Designing a minibinder against a PTS EIIB domain

A phenylalanine sits among methionines and leucines on a helical stretch of the target, a PTS EIIB type-4 domain-containing protein from the Terrabacteria group. An 86-residue minibinder faces this patch and the neighboring loops with its first two helices. All structures and binding effects described here are computed, not measured.

Target sequence: MSVKNLVFTRIDDRLIHGQVMTAWIHQFPECAHIMVVDDQVSRDPFMTKMFQLLLPEGTSIETLSVEDAAPKLKEGLPKQTILLVKFPLTIQRLVDAGVDIDFVNIGGMGMSAGRQRFYKNISASPAEREILKELVSKGIKVEIRIVPANNAVSVEGLLRK

Starting binder sequence: GSEYRRLIDLMVEVVMMKVVSKKHREVFYKQLKKLVDKYRKGGKINRKLLEKEIDKAEEVKKLVKEGDEEGIEKVLKELEELVDMQ

This is the structural model for those sequences.
Amino acid sequence: MSVKNLVFTRIDDRLIHGQVMTAWIHQFPECAHIMVVDDQVSRDPFMTKMFQLLLPEGTSIETLSVEDAAPKLKEGLPKQTILLVKFPLTIQRLVDAGVDIDFVNIGGMGMSAGRQRFYKNISASPAEREILKELVSKGIKVEIRIVPANNAVSVEGLLRK
Amino acid sequence: GSEYRRLIDLMVEVVMMKVVSKKHREVFYKQLKKLVDKYRKGGKINRKLLEKEIDKAEEVKKLVKEGDEEGIEKVLKELEELVDMQ
Repeated sequence: MSVKNLVFTRIDDRLIHGQVMTAWIHQFPECAHIMVVDDQVSRDPFMTKMFQLLLPEGTSIETLSVEDAAPKLKEGLPKQTILLVKFPLTIQRLVDAGVDIDFVNIGGMGMSAGRQRFYKNISASPAEREILKELVSKGIKVEIRIVPANNAVSVEGLLRK
Repeated sequence: GSEYRRLIDLMVEVVMMKVVSKKHREVFYKQLKKLVDKYRKGGKINRKLLEKEIDKAEEVKKLVKEGDEEGIEKVLKELEELVDMQ
């Protein structure tokens, strides 16, 4: 069963930045909450303060470890929420913990050590490509769409060539 | 618009670097808040100053990678002055 009130799940290695996140928030006018899931970011209250600064007034944010986020997501969310993570691995960890994620947007996976070009400006390591294959094999819709104006590109289609 | 967003994104990128000190993160936060507050109030952002601010933020990013603490503090002070001129 899908996660109640989870309206959008996005992988973005920069998490929240002013250009892209502002555009995506406008696609969900009833959404007033952002959940960031990252074990390191959740231990740094400064990062939560920084992200709050960039969000529109009235939008709340919380940063959680996978361990703390999973039970909240499984119970269902009290209000419409966008889920943000840095890595495909974080999505896999949530799914392995029993969170019923059915859709993932890939918005930012930049070139870095160990990654190879996957599609245009999206890069992935061999391990990350295997994680994406696993998510797709579980019936999760995985799409590349950097900004709302772009057409979505199916990761399942890219993996088949 | 687009240069303002470039500066914001660049400053966030620097803050996310593992080697950035708590002291320098607070300086960046204060500068970001000034720019965000001005932008949200509809204030005009001077493009020539933005270009200089972007250049200084790029320089800080490089100095952080190099571990040049004195260089970071000098360039951060220059960035603060540019943002205050907005």

Each round mutates the reference, the best binder so far, beginning with the starting design.

What do R5P and R25Y do in round 1? Binder Arg5, in helix 1, rests against target Gln19, while binder Arg25, in helix 2, forms a salt bridge with target Asp44 and touches Phe46.

Prediction: The variant is predicted to bind far worse, with no reliable placement on the target. Proline may distort the helix and tyrosine cannot keep the salt bridge, so either could be responsible.

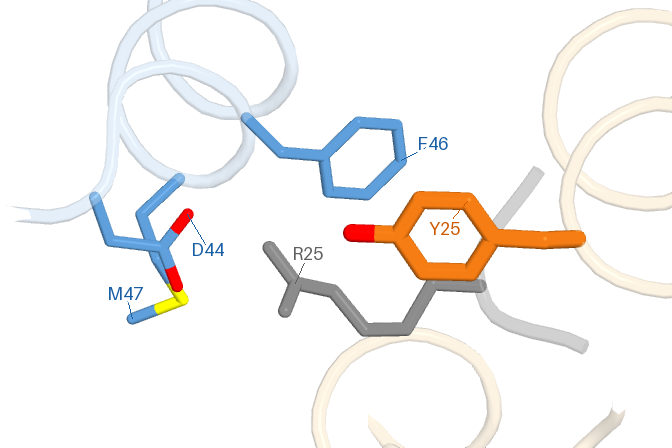
R25Y is shown with the old side chain in gray, the new one in orange, and target Asp44, Phe46 and Met47 in blue. These views use one predicted model apiece and draw its polar contacts as dashes; the text counts only contacts that most of the models share.

How does Y29E fare in round 2? Binder Tyr29, in helix 2, lies against target Phe46, Lys49, Met50 and Leu53.

Prediction: It is expected to hurt greatly, leaving the binding mode uncertain. A small, charged glutamate probably cannot replace a ring on this mostly nonpolar surface.

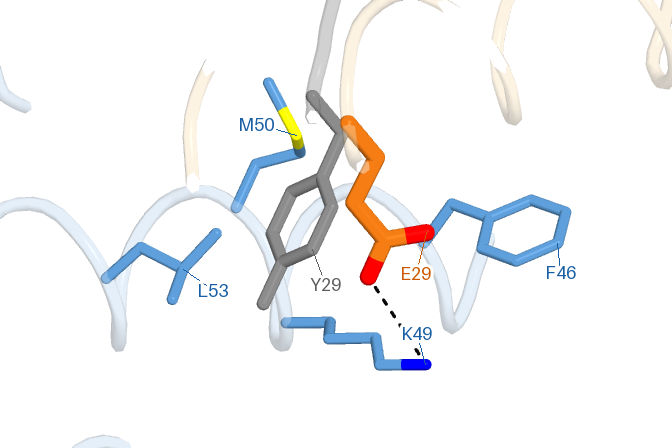
Y29E is shown with target Phe46, Lys49, Met50 and Leu53.

What about R5L, R25W and K33F in round 3? Binder Arg5 meets target Gln19, Arg25 meets target Asp44 and Phe46, and Lys33, in helix 2, meets target Leu53.

Prediction: A much weaker binder is expected, and its contacts are unresolved. The added hydrophobic bulk may fit poorly, or the lost salt bridge may dominate.

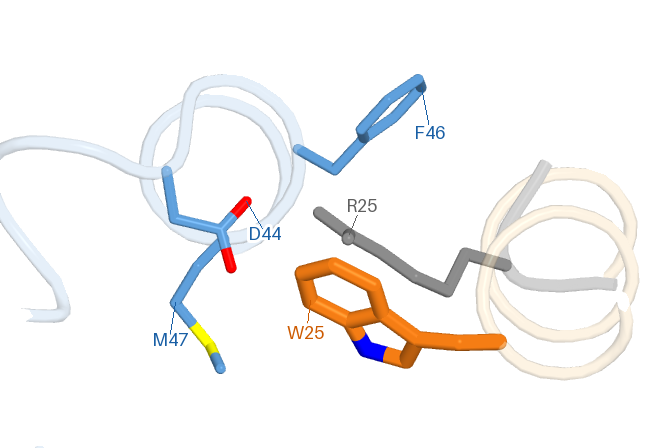
R25W appears beside target Asp44, Phe46 and Met47.

What does I54V do in round 4? Binder Ile54, in helix 3, has no consistent contact with the target.

Prediction: Binding is predicted to be essentially unchanged, and the mutation is not kept. Valine also stays off the interface, which probably explains why.

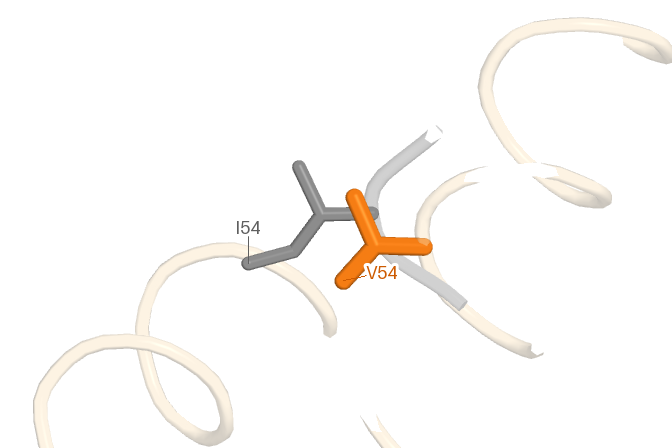
I54V is shown with no target residue close enough to draw.

What follows from K18Y, R25K and Y29Q in round 5? Binder loop residue Lys18 grazes target Gln40, Arg25 pairs with target Asp44, and Tyr29 covers the nonpolar patch.

Prediction: Together they are predicted to destabilize the complex severely. No dependable arrangement emerges. Lysine keeps the charge at position 25, but its shorter reach or the missing ring at 29 could matter.

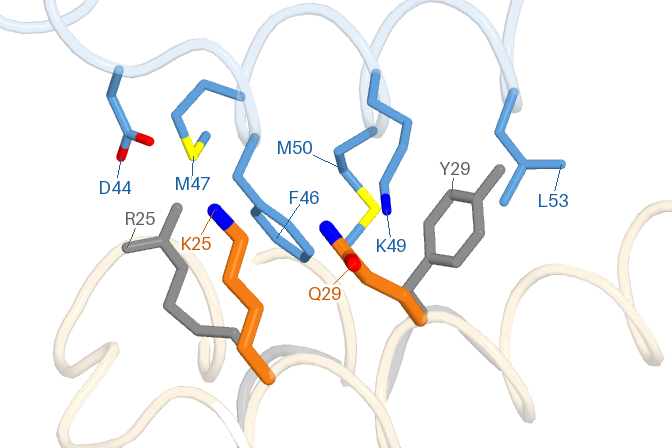
Y29Q and R25K are laid onto the earlier design's pose, near target Asp44, Phe46, Met50 and Leu53.

How do R5K, R25S and R40K fare in round 6? Binder Arg5 touches target Gln19, Arg25 bridges to target Asp44, and Arg40, in helix 2, hydrogen-bonds to the target backbone at Leu53, Leu54 and Leu55.

Prediction: This design is predicted to bind much worse and cannot be placed with confidence. Possible causes include serine's lack of charge and lysine's smaller capacity for hydrogen bonding.

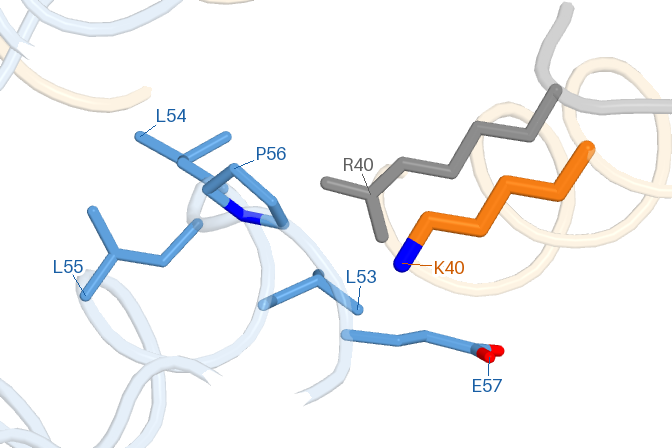
R40K is shown along target Leu53, Leu54, Leu55 and Pro56.

What happens with D9N, R25A and Y29F in round 7? Binder Asp9, in helix 1, pairs with target Arg14, touches His17 and hydrogen-bonds to the Gly18 backbone. Binder Arg25 and Tyr29 both contact target Phe46.

Prediction: The set is expected to hurt badly, with no trustworthy contacts to inspect. Losing the salt bridges to target Arg14 and Asp44 is a plausible cause, and the role of the tyrosine hydroxyl remains open.

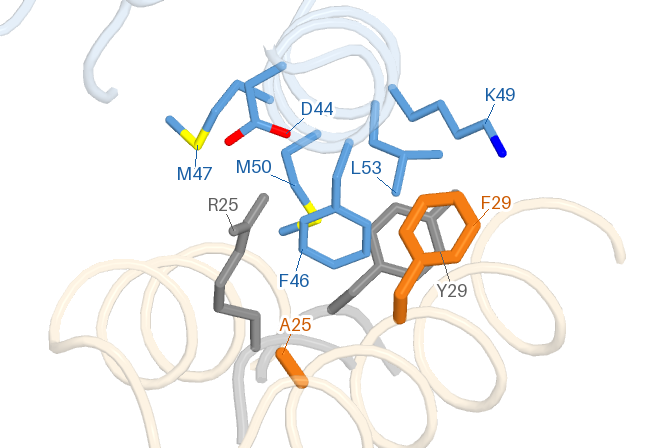
Y29F and R25A appear with target Asp44, Phe46, Met50 and Leu53.

What does R40M do in round 8? Binder Arg40 donates hydrogen bonds to the target backbone from Leu53 to Leu55.

Prediction: It is predicted to destabilize the complex greatly, leaving the geometry unclear. Methionine cannot supply those bonds, which suggests that they anchor the binder where the target helix ends.

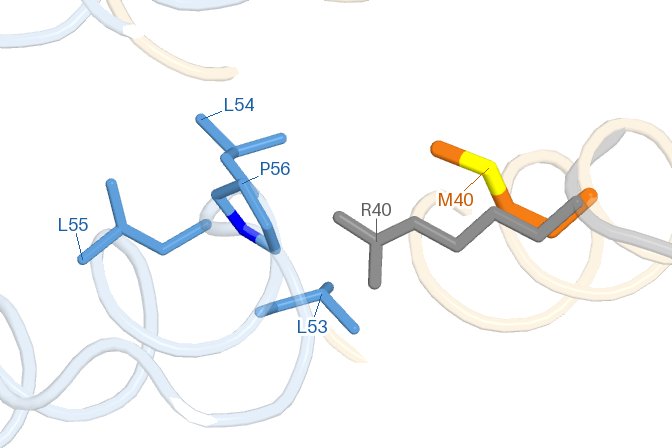
R40M is shown beside target Leu53, Leu54, Leu55 and Pro56.

And K33L in round 9? Binder Lys33 leans on target Leu53.

Prediction: A far weaker binder is expected, without a well-defined bound position. The contacts do not explain this, since leucine would seem to suit a nonpolar neighbor.

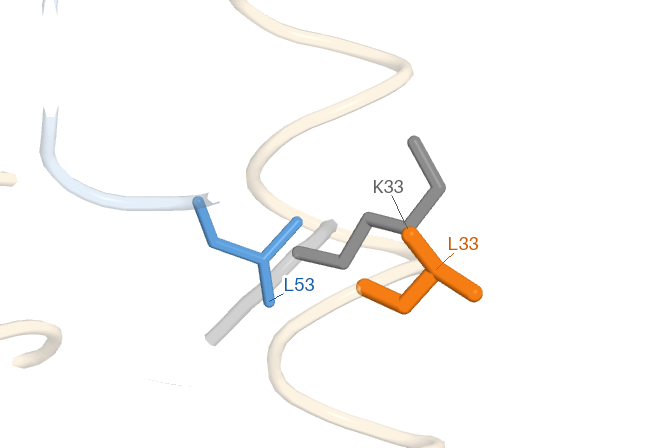
K33L is shown with target Leu53.

How do Y29H and R40Y fare in round 10? Binder Tyr29 spans the patch from target Phe46 to Leu53, and binder Arg40 holds the adjoining backbone.

Prediction: The variant is predicted to bind far worse, and its orientation is uncertain. Histidine probably covers the patch less well, and tyrosine is unlikely to reproduce arginine's hydrogen bonds.

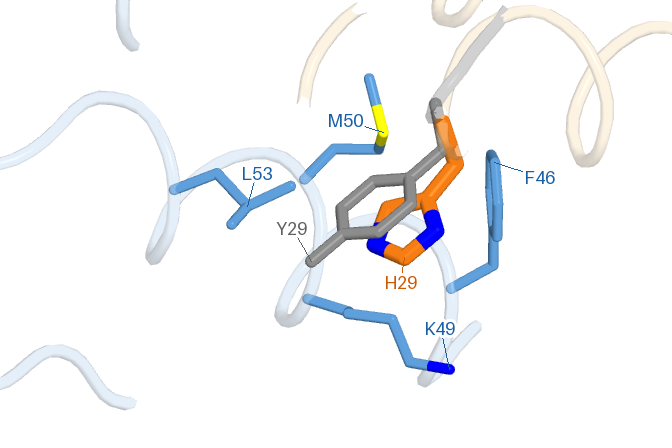
Y29H appears with target Phe46, Lys49, Met50 and Leu53.

What about K18F, Y29T and K33R in round 11? Binder Lys18 brushes target Gln40, while binder Tyr29 and Lys33 share target Leu53.

Prediction: These mutations are expected to hurt severely and yield no reliable complex. Loss of the Tyr29 ring is a likely contributor, though it is not isolated here.

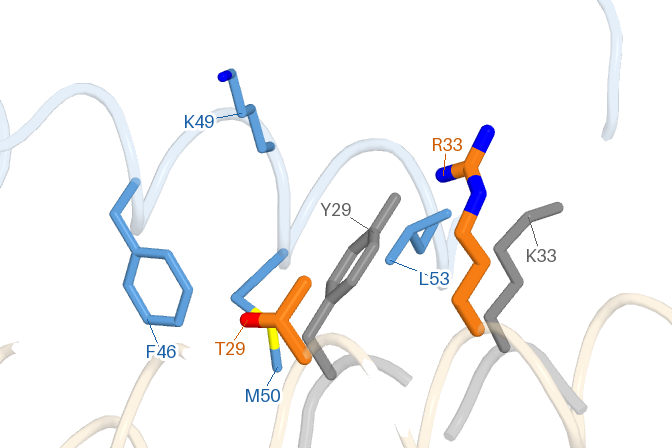
Y29T and K33R are shown with target Phe46, Lys49, Met50 and Leu53.

What does L32V do in round 12? Binder Leu32, in helix 2, sits against target Leu53.

Prediction: The variant is predicted to bind far better and becomes the reference. Val32 touches both target Met50 and Leu53. Binder Val15 gains target Met47, while binder Val36 loosens from target Leu53. The shorter side chain may let the helices settle more snugly on the patch.

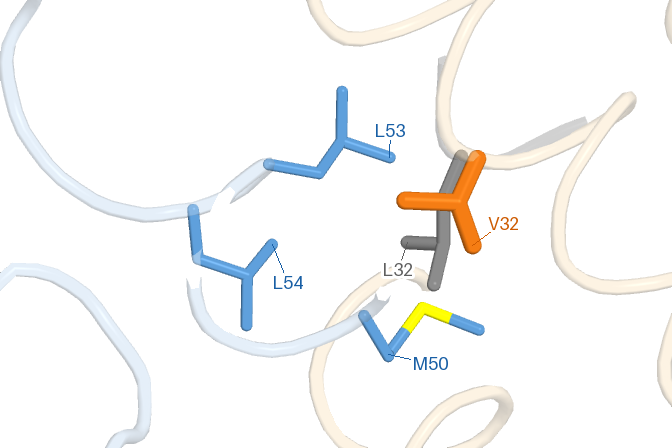
L32V is shown with target Met50, Leu53 and Leu54.

What follows from V32S, K33R and V36L in round 13? Binder Val32 contacts target Met50 and Leu53, Lys33 meets target Leu53, and Val36, also in helix 2, skims target Leu53 and Leu54.

Prediction: A much weaker binder is expected, so the reference stands. Binder Arg33 and Leu36 touch target Leu53 and binder Ile8 gains target Leu54, but Ser32 scarcely reaches the patch. Binder Asp9 loses its salt bridge, and Arg40 its bond to target Leu54. A polar residue at 32 or extra bulk nearby may shift the fit.

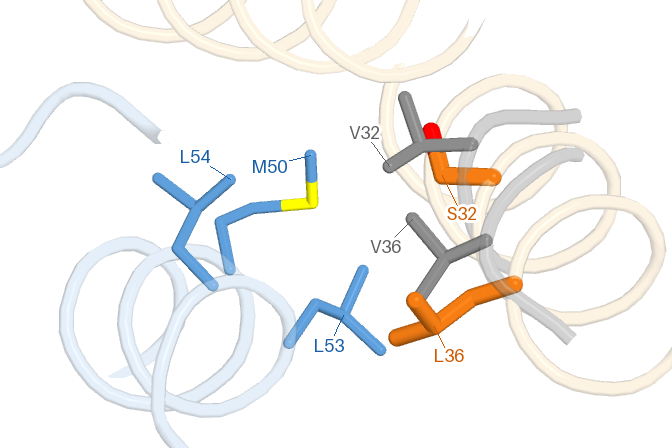
V32S and V36L appear with target Met50, Leu53 and Leu54.

How do M16L, V36Y and Y39H fare in round 14? Binder Met16, in helix 1, rests on target Met47. In helix 2, Val36 lightly touches target Leu53 and Leu54, and Tyr39 grazes target Gln19.

Prediction: They are predicted to destabilize the complex greatly, and the new contacts are unknown. Branching at 16 or crowding at 36 could be responsible.

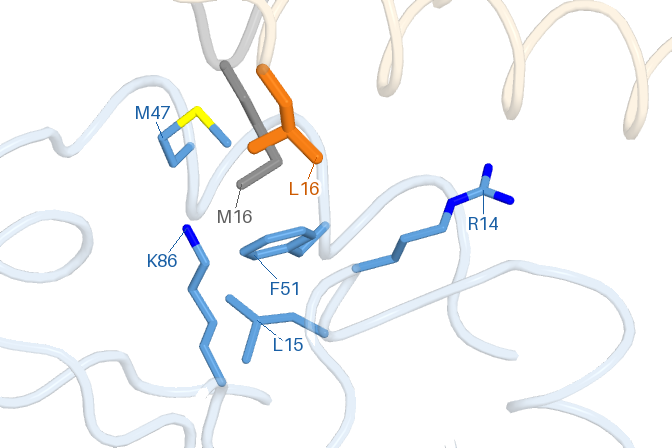
M16L is shown near target Arg14, Met47 and Phe51.

What happens with V15S and V19I in round 15? Binder Val15, in helix 1, contacts target Phe46, Met47 and Met50, while binder loop residue Val19 has no regular target partner.

Prediction: The pair is expected to help, and both join the reference. Ser15 keeps only target Phe46, and Ile19 stays off the interface. Binder Val12 gains target Leu54, and binder Met16 gains target Met50 and Phe51. The smaller serine may let its neighbors approach, though neither mutation is tested alone.

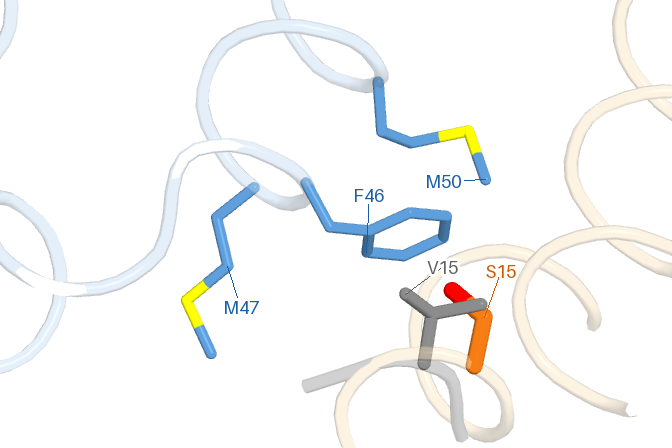
V15S appears with target Phe46, Met47 and Met50.

What do R5E, I19G and E81K do in round 16? Binder Arg5 touches target Gln19, while binder Ile19 and Glu81, the latter in helix 4, make no lasting target contact.

Prediction: The variant is predicted to bind better, and all three are kept. Glu5 contacts target Gly18 as well as Gln19, while binder Gly19 and Lys81 remain outside the interface. A closer fit at 5, loop flexibility or altered charge could each contribute.

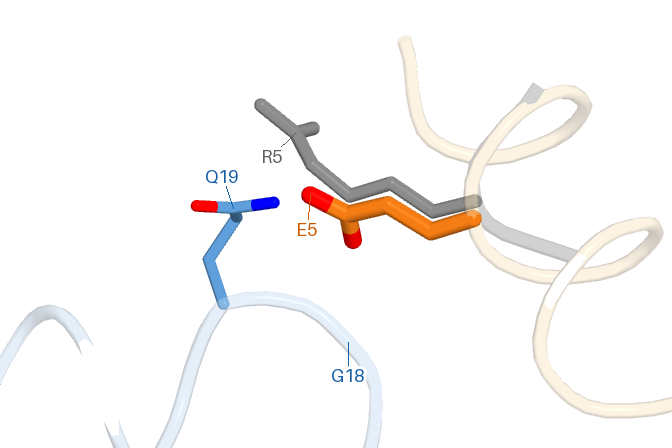
R5E is shown with target Gly18 and Gln19.

The best design overall comes from round 16. It carries R5E, V15S, V19G, L32V and E81K and is predicted to bind far better than the start, with a confidently modelled interface.

Final binder sequence: GSEYERLIDLMVEVSMMKGVSKKHREVFYKQVKKLVDKYRKGGKINRKLLEKEIDKAEEVKKLVKEGDEEGIEKVLKELEKLVDMQ

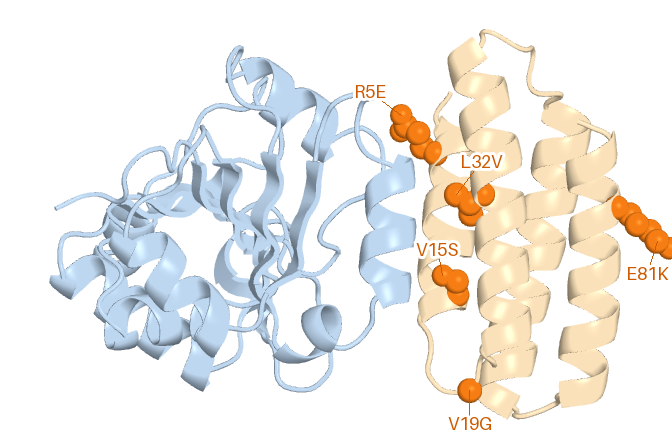
The final complex shows the target in pale blue and the binder in pale orange, with side chains that differ from the start as orange spheres.

What does this target want from a binder? The predictions favor closely fitted cover for its nonpolar patch: an aromatic ring at binder position 29, compact valines at 12 and 32, and flexible methionine at 16, with small serine accepted at 15. Around the patch, they favor binder Asp9 opposite target Arg14, Arg25 opposite target Asp44, Glu26 opposite target Lys49, and Arg40 on the target backbone, with Lys33 retained beside target Leu53.

Single mutations argue against glutamate at 29, leucine at 32 or 33, and methionine at 40. Every replacement of Arg25 is also disfavored, though always alongside other mutations, and positions 12 and 26 are judged from contacts alone. Added bulk or hydrophobicity is no dependable route to better predicted binding here.